Researcher: The target is a YqeY-like protein from Bacillota.

Target sequence: MSLKEQLKADMKEAMKAREAGKTALSVIRMVNGAIKNTEINEKRELSDTDILGILAKEMKMRQDSLAEFEKGQREDLVAQTKEEMEILKKYLPAQLSENEIRTIVVNVISSLTAPVKMGDVMGKVMSETKGKADGKLVNTIVREEIAKVNG

Starting binder sequence: SDEAERARIREESKPMVAILEPLMDALKARRDQLKAEGADDDLVDAVADAYQTAYYLYLQYFHRVKELE

This is the structural model for those sequences.
């Protein structure tokens, strides 16, 4: 099932949920609006890859704004923004957070015999995080955690 | 230039933030009041929908202003 079909089906489910579905309905309507606007402006139909790009843009906008709302102590906007981010996560590939990646890395390091080598850690961590983590971020965290063990 | 265009967009967006923030806050407060009073579900839903729309517009303009700082 395409992302466009999934978004359409989920919009119908959110409408049925009345109050419980209001935030999901709002997010899905806005994503569908962005899709339609892009299709009109570029005079083409969007693929799943194009729609993932839109979803990622919506997520990043919320990530950036969340930081500003926290600085402004707008806890109500923080809560609303986080709820919408959770809804968007449903359509994006499941990505591990930095903390989740760090937990995996620490566990892998603890399972290895000293001296702990970068290549051995990277090999096991990449196997456990395949498709769920940015390789650059994993590399950074592995370097940091190895330094803690060897220092 | 790109800097002049960014400044123009930011200045055009600031009034929208100033309008949308109190509107969004008022709609949220009204939704919460209606829910607490046990108001008709369709009325609560209409105000909740208005809040969500105002919130999304606010988010877009707020982000635009901050991104172009």
């Amino acid at each position: 099932m395409s992302l466009k079909e999934q978004l359409k089906a989920d919009m119908k489910e959110a409408m049925k949920a009345r109050e419980a579905g209001k935030t999901a309905l709002s997010v899905i309507r806005m994503v569908n609006g962005a899709i339609k606007n892009t299709e009109i402006n570029e005079k083409r139909e969007l693929s799943d890859t194009d729609i993932l790009g839109i979803l990622a843009k919506e997520m990043k906008m919320r990530q950036d704004s969340l930081a500003e709302f926290e600085k402004g102590q707008r806890e109500d906007l923080v809560a609303q923004t986080k709820e919408e981010m959770e809804i968007l996560k449903k359509y994006l590939p499941a990505q591990l957070s930095e903390n989740e990646i760090r937990t995996i890395v620490v566990n892998v390091i603890s399972s290895l015999t000293a001296p702990v080598k970068m290549g051995d850690v990277m090999g096991k961590v990449m196997s456990e995080t395949k498709g769920k983590a940015d390789g650059k971020l994993v590399n950074t965290i592995v370097r940091e955690e190895i330094a803690k063990v060897n220092g | 230039s790109d800097e002049a265009e960014r400044a123009r967009i930011r200045e055009e967006s600031k009034p929208m933030v100033a309008i949308l923030e109190p509107l969004m806050d008022a709609l949220k407060a009204r939704r919460d009041q209606l829910k607490a009073e046990g108001a008709d579900d369709d009325l609560v839903d209409a105000v909740a929908d208005a809040y969500q729309t105002a919130y999304y517009l606010y988010l877009q303009y707020f982000h635009r202003v901050k991104e172009l700082e």

Modeller: All structures and binding outcomes here are predictions from modelled target–binder complexes, not measurements.

Researcher: What happens with Asp42 to Asn, Asp45 to Glu, Thr53 to Tyr and Tyr55 to Val, in the binder's second helix?

Modeller: Predicted binding is weaker than for the starting design, which remains the parent. Glu45 forms salt bridges with target Arg18 and Lys22, but Val55 keeps only target Gln80, losing the tyrosine's packing against Leu77 and Glu84 and its hydrogen bond to Thr81. That loss may outweigh the added charge pairing.

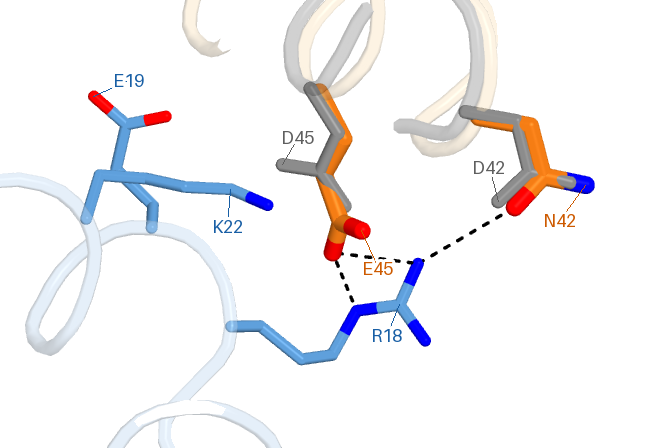
Asp45 to Glu and Asp42 to Asn near target Arg18, Glu19 and Lys22, with old side chains gray, new ones orange and target residues blue. Dashes in these pictures mark polar contacts in a single prediction; the description keeps to bonds found in a majority of the models.

Researcher: And Tyr51 to Gln, Tyr56 to Arg, Leu59 to Phe and Lys66 to Arg, in the same helix?

Modeller: This step is predicted to diminish binding. Gln51 loses target Gln80, while Arg56 gives up the hydrogen bond to target Glu58 and puts positive charge beside target Arg29. A new salt bridge from Arg66 to target Glu68 apparently cannot compensate.

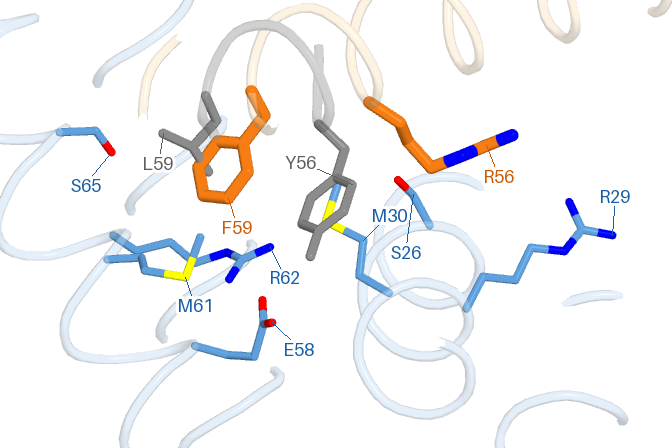
Leu59 to Phe and Tyr56 to Arg, with target Arg29, Met30, Glu58 and Met61.

Researcher: What about Ala26 to Lys, Asp41 to Glu, Gln52 to Asn and His63 to Tyr?

Modeller: Together they are predicted to be neutral, so the parent stays. Glu41 gains a salt bridge to target Arg18, while Asn52 and Tyr63 lose hydrogen bonds to target Thr23 and Asp64, respectively. Gains and losses may cancel.

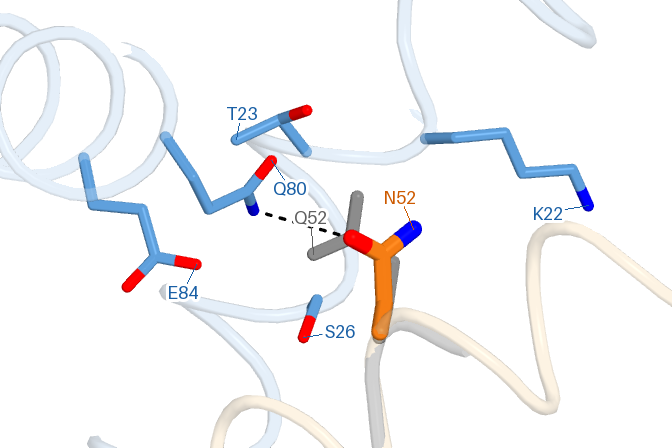
Gln52 to Asn, with target Thr23, Ser26 and Gln80.

Researcher: How do Asp25 to Asn, Ala48 to Tyr, Asp49 to Asn and Tyr58 to Trp fare?

Modeller: The variant is expected to be a weaker binder. Neutralizing the aspartates removes their salt bridges to target Arg74 and Lys22. Trp58 reaches target Leu77, but binder Met24 and Tyr55 lose it, suggesting that the larger ring displaces its neighbours.

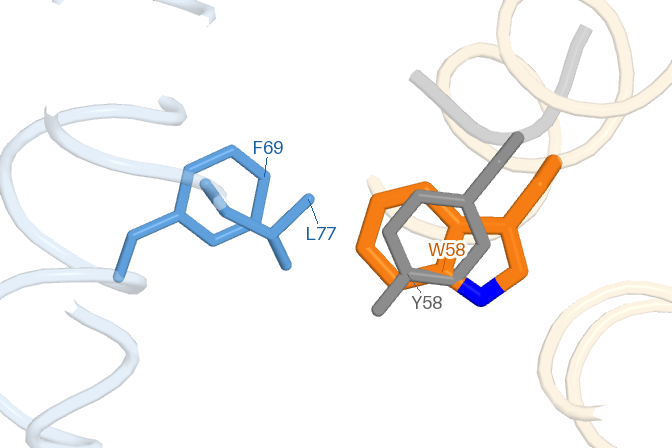
Tyr58 to Trp, with target Phe69 and Leu77.

Researcher: What of Asp45 to Leu, Asp49 to Met, Tyr56 to Lys and Leu59 to Thr?

Modeller: Predicted binding is far weaker, and no reliable bound arrangement emerges. In the parent, the aspartates pair with target Arg18 and Lys22, Tyr56 rests on target Met30, and Leu59 sits against target Met61, Arg62 and Phe69. Removing those charges while making the hydrophobic centre more polar plausibly mismatches both surfaces.

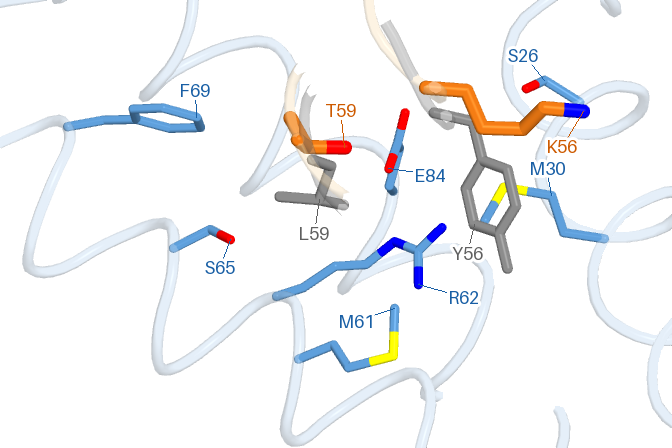
Leu59 to Thr and Tyr56 to Lys, with target Met30, Met61, Arg62 and Phe69.

Researcher: And Ala48 to Ser, Asp49 to Trp, Tyr56 to Val and Leu59 to Trp?

Modeller: These changes are predicted to be deleterious. Trp59 extends to target Met30 and Ser65, but Val56 cannot hydrogen-bond to target Glu58, and Trp49 forfeits the salt bridge to target Lys22. Extra bulk seems a poor substitute for those polar pairings.

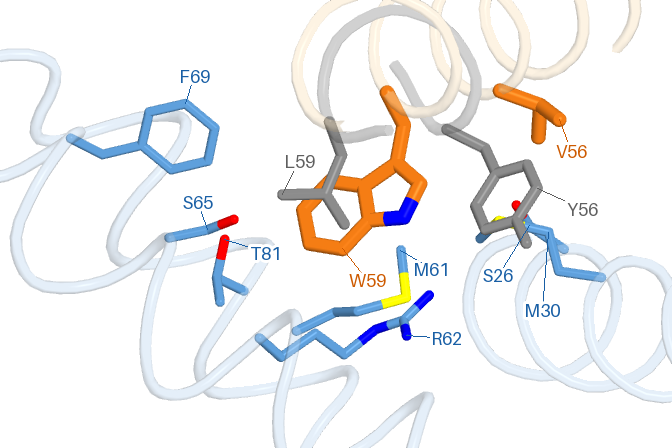
Leu59 to Trp and Tyr56 to Val, with target Met30, Met61, Ser65 and Phe69.

Researcher: What follows from Lys28 to Tyr, Asp45 to Trp, Gln52 to Ser and Tyr55 to Asn?

Modeller: This is expected to be a much weaker binder, and its placement is uncertain. The parent's Gln52 and Tyr55 hydrogen-bond across target Thr23, Gln80 and Thr81. Shorter side chains may not span that gap, and Trp45 cannot replace the charge pairing with target Arg18.

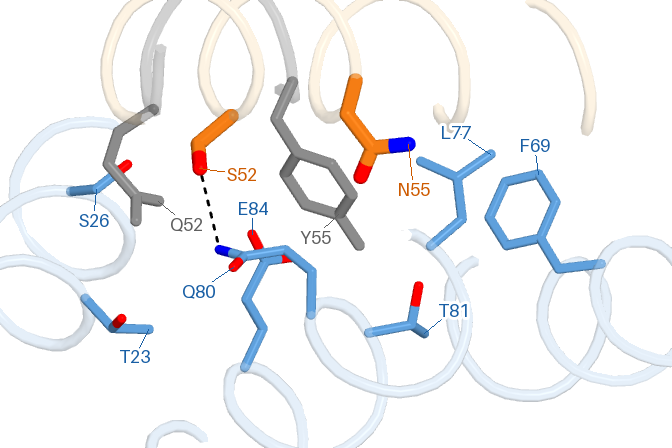
Tyr55 to Asn and Gln52 to Ser, with target Thr23, Gln80 and Thr81.

Researcher: How about Asp45 to Gln, Tyr51 to His, Gln52 to Ser and Leu59 to Gln?

Modeller: They are predicted to diminish binding sharply. Binder positions 45, 51 and 52 all lose their steady contacts. Gln59 only grazes target Met61 and Arg62 and leaves Phe69, probably because an amide suits that largely nonpolar patch less than leucine does.

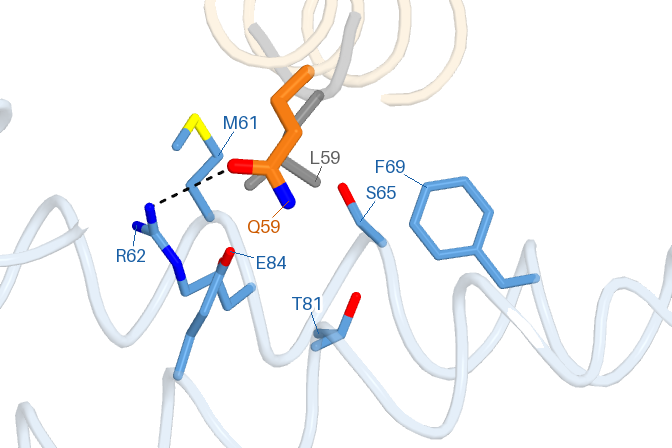
Leu59 to Gln, with target Met61, Arg62 and Phe69.

Researcher: And Asp45 to Tyr, Tyr51 to Gln, Leu59 to His and Phe62 to Ser?

Modeller: Predicted binding is much weaker, with no dependable complex to inspect. Leu59 and Phe62 both lie against target Phe69 in the parent, so polar replacements may strip away its hydrophobic cover.

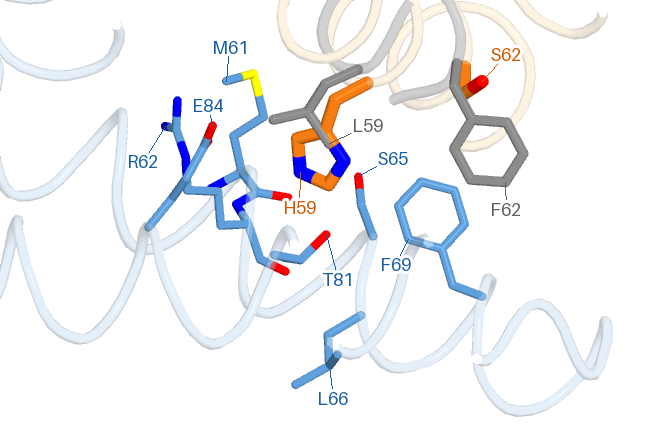
Leu59 to His and Phe62 to Ser, laid onto the parent's pose, with target Met61, Ser65 and Phe69.

Researcher: What do Lys28 to Asn, Tyr51 to Leu, Leu59 to Asp and Phe62 to Thr do?

Modeller: The step is predicted to be strongly deleterious. The binder cannot be placed with confidence, but Asp59 would put a charge where leucine meets target Met61 and Phe69. Shielding a carboxylate from water there is likely costly, even with target Arg62 nearby.

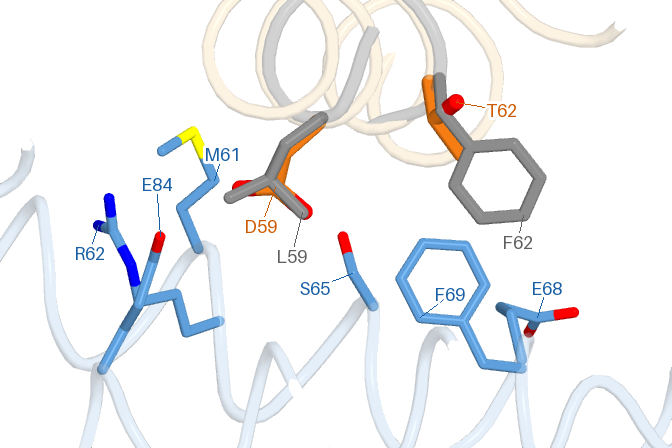
Leu59 to Asp and Phe62 to Thr, laid onto the parent's pose, with target Met61, Arg62 and Phe69.

Researcher: What about Asp32 to Asn, Gln52 to Asn, Phe62 to Ile and His63 to Tyr?

Modeller: This combination is predicted to boost binding and becomes the parent. The binder shifts: Tyr63 leaves target Asp64 to lie against Lys57, Lys60 and Met61, whose long side chains can cradle a ring. Ile62 meets target Asp64 and Glu68, while binder Tyr55 gains target Phe69 and a hydrogen bond to Glu84. Asn52 makes only light contact, and Asn32 none that persists. The changes at 52 and 63 also appear in the neutral step, so any benefit from them seems to depend on context.

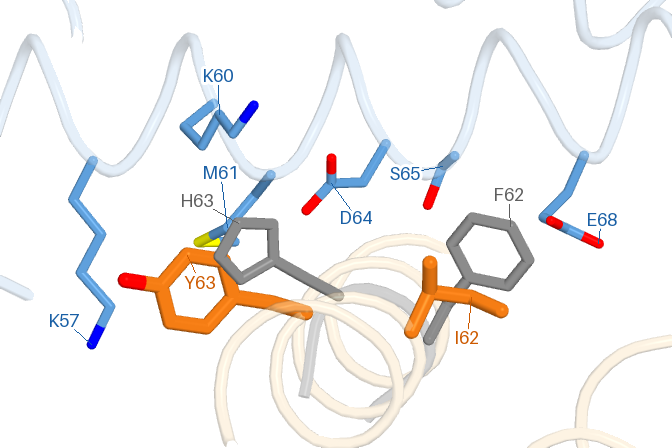
His63 to Tyr and Phe62 to Ile, with the old binder laid onto the new pose near target Lys57, Lys60, Met61 and Asp64.

Researcher: From that parent, what about Met24 to Leu, Lys35 to Arg, Tyr51 to Leu and Lys66 to Tyr?

Modeller: The result is expected to be a far weaker binder, without a trustworthy pose. The parent's Lys66 bonds to the backbone of target Asp64 and pairs with Glu68. Tyrosine lacks that charge, and Leu51 lacks a hydroxyl for target Gln80; either loss could matter.

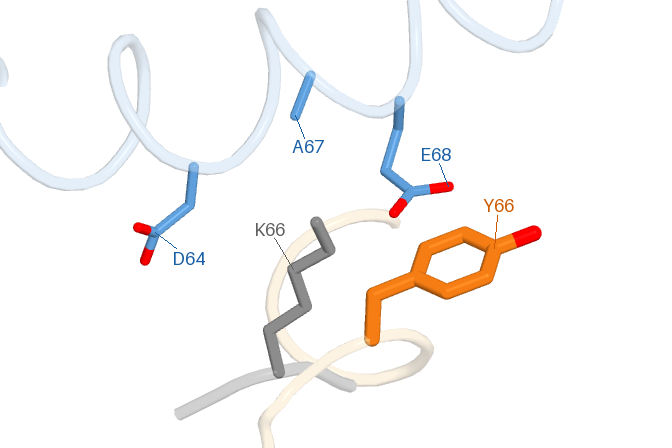
Lys66 to Tyr, with target Asp64, Ala67 and Glu68.

Researcher: And Lys28 to Tyr, Tyr55 to Lys, Tyr63 to Met and Glu67 to Arg?

Modeller: They are predicted to diminish binding greatly. The pose moves, and Lys55 pairs with target Glu84 but loses Phe69 and Thr81. Met63 leaves the target lysines, and binder positions 28 and 67 lose their salt bridges to target Asp76, Lys60 and Lys136. New charge pairs, including Arg67 with target Asp64, seem insufficient.

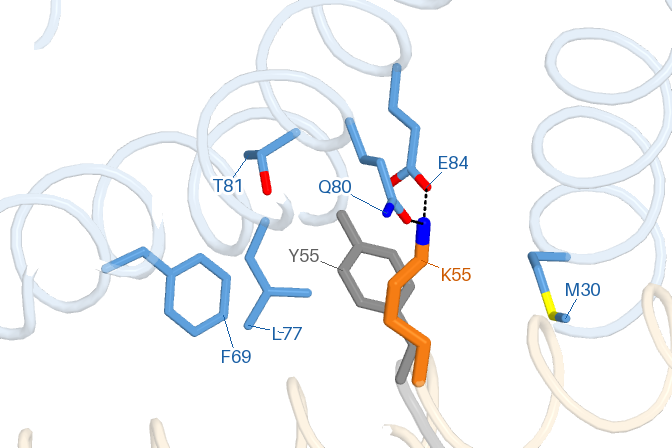
Tyr55 to Lys, with target Phe69, Gln80, Thr81 and Glu84.

Researcher: How do Met24 to Phe, Tyr56 to Gly, Tyr58 to Thr and Leu59 to Val fare?

Modeller: Predicted binding is far weaker. Phe24 keeps target Leu77, but the smaller side chains thin the interface: Gly56 loses target Glu58 and Met61, Thr58 loses target Ser65, and Val59 loses target Arg62. Glycine may also destabilize the helix.

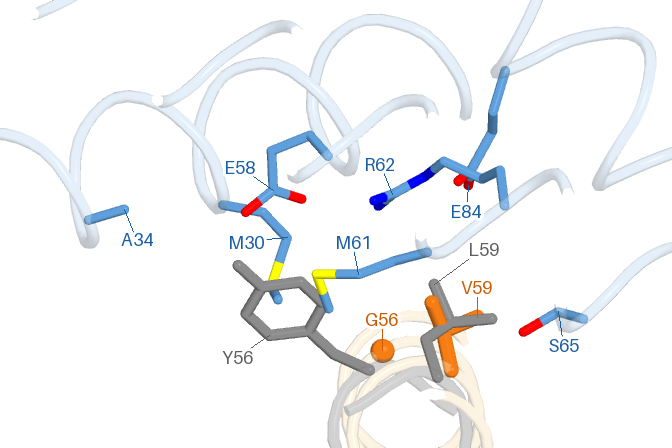
Tyr56 to Gly and Leu59 to Val, with target Met30, Glu58, Met61 and Arg62.

Researcher: What of Glu21 to Leu, Ala26 to Lys, Arg31 to Glu and Gln33 to Arg, in the first helix?

Modeller: These are predicted to be beneficial, and all carry forward into a new parent. Leu21 trades a salt bridge with target Arg74 for glancing contact with Phe69, Arg74 and Leu77. The other changed residues have no lasting target partners, and binder Lys28 loses its pairing with target Asp76, so the contacts do not explain the gain.

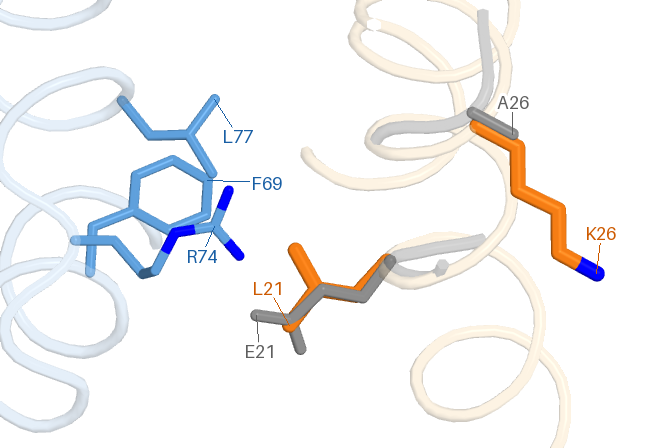
Glu21 to Leu and Ala26 to Lys, with target Phe69, Arg74 and Leu77.

Researcher: And Leu21 to Ala, Tyr51 to Lys, Asn52 to Met and Tyr56 to Glu?

Modeller: This step is predicted to be highly deleterious. Lys51 lets go of target Gln80. Glu56 keeps target Met30 and pairs with Arg29, but loses Glu58 and Met61, again suggesting that a salt bridge cannot replace a well-seated tyrosine.

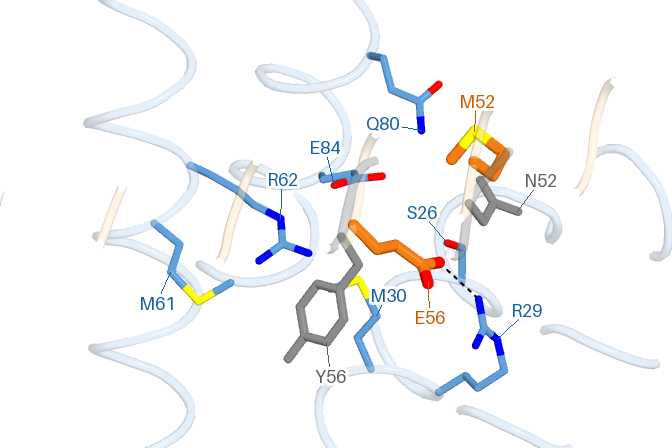
Tyr56 to Glu and Asn52 to Met, with target Arg29, Met30, Met61 and Gln80.

Researcher: What happens with Ile19 to Lys, Arg30 to Lys, Tyr61 to His and Arg64 to Thr?

Modeller: Predicted binding is essentially unchanged, and the parent is kept. These positions, spread over both helices, make no sustained target contact before or after, which probably explains their tolerance.

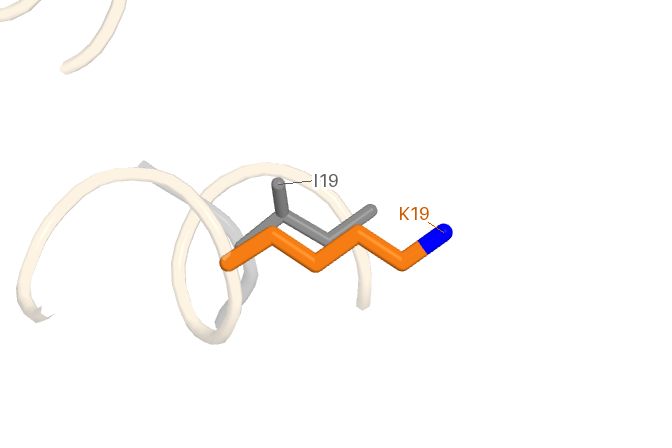
Ile19 to Lys, with no target residue close enough to draw.

Researcher: How about Tyr56 to Gln, Leu59 to Gln, Tyr63 to Asn and Lys66 to His?

Modeller: The variant is expected to be a weaker binder. Both glutamines lose target Met61, and His66 trades the salt bridge with target Glu68 for a hydrogen bond. Asn63 gains hydrogen bonds to target Lys57 and Asp64, apparently too little to offset the lost packing.

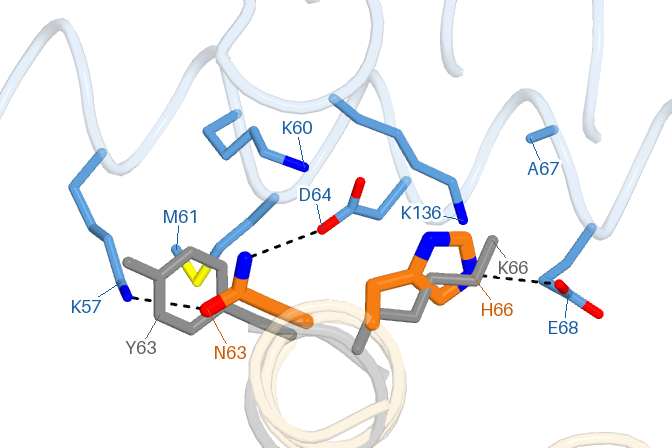
Lys66 to His and Tyr63 to Asn, with target Lys57, Met61, Asp64 and Glu68.

Researcher: Which design comes out best overall?

Modeller: The current parent, which is expected to be a much stronger binder than the start and has a confidently modelled interface. It carries Glu21 to Leu, Ala26 to Lys, Arg31 to Glu, Asp32 to Asn, Gln33 to Arg, Gln52 to Asn, Phe62 to Ile and His63 to Tyr.

Final sequence: SDEAERARIREESKPMVAILLPLMDKLKARENRLKAEGADDDLVDAVADAYNTAYYLYLQYIYRVKELE

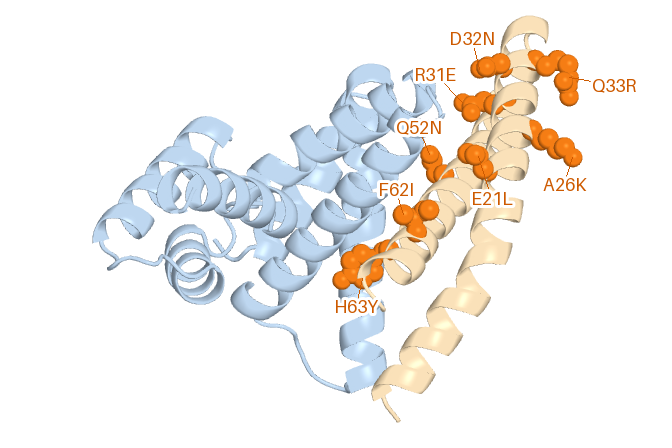
The final complex, with the target pale blue, the binder pale orange and side chains that differ from the start as orange spheres.

Researcher: What does this target want from a binder?

Modeller: The changes come in groups, so individual roles are inferences, but the predictions favor a tyrosine-rich second helix centred on Leu59, which lies against target Met61 and Arg62. Tyrosines combine packing with hydrogen bonding: Tyr51 with target Gln80, Tyr55 with target Phe69, Thr81 and Glu84, and Tyr56 with target Met30, Glu58 and Met61. Tyr58 adds cover for target Phe69.

Further along, they favor Ile62 together with Tyr63, whose ring meets target Lys57, Lys60 and Met61. Complementary charges line the edges: Lys66 with target Glu68, Glu67 with target Lys60 and Lys136, and first-helix Asp25 with target Arg74, beside hydrophobic Met24 on target Leu77.

The predictions disfavor polar, smaller or aromatic replacements for binder Leu59, small polar residues at 62, and giving up the central tyrosines, even in exchange for a new salt bridge.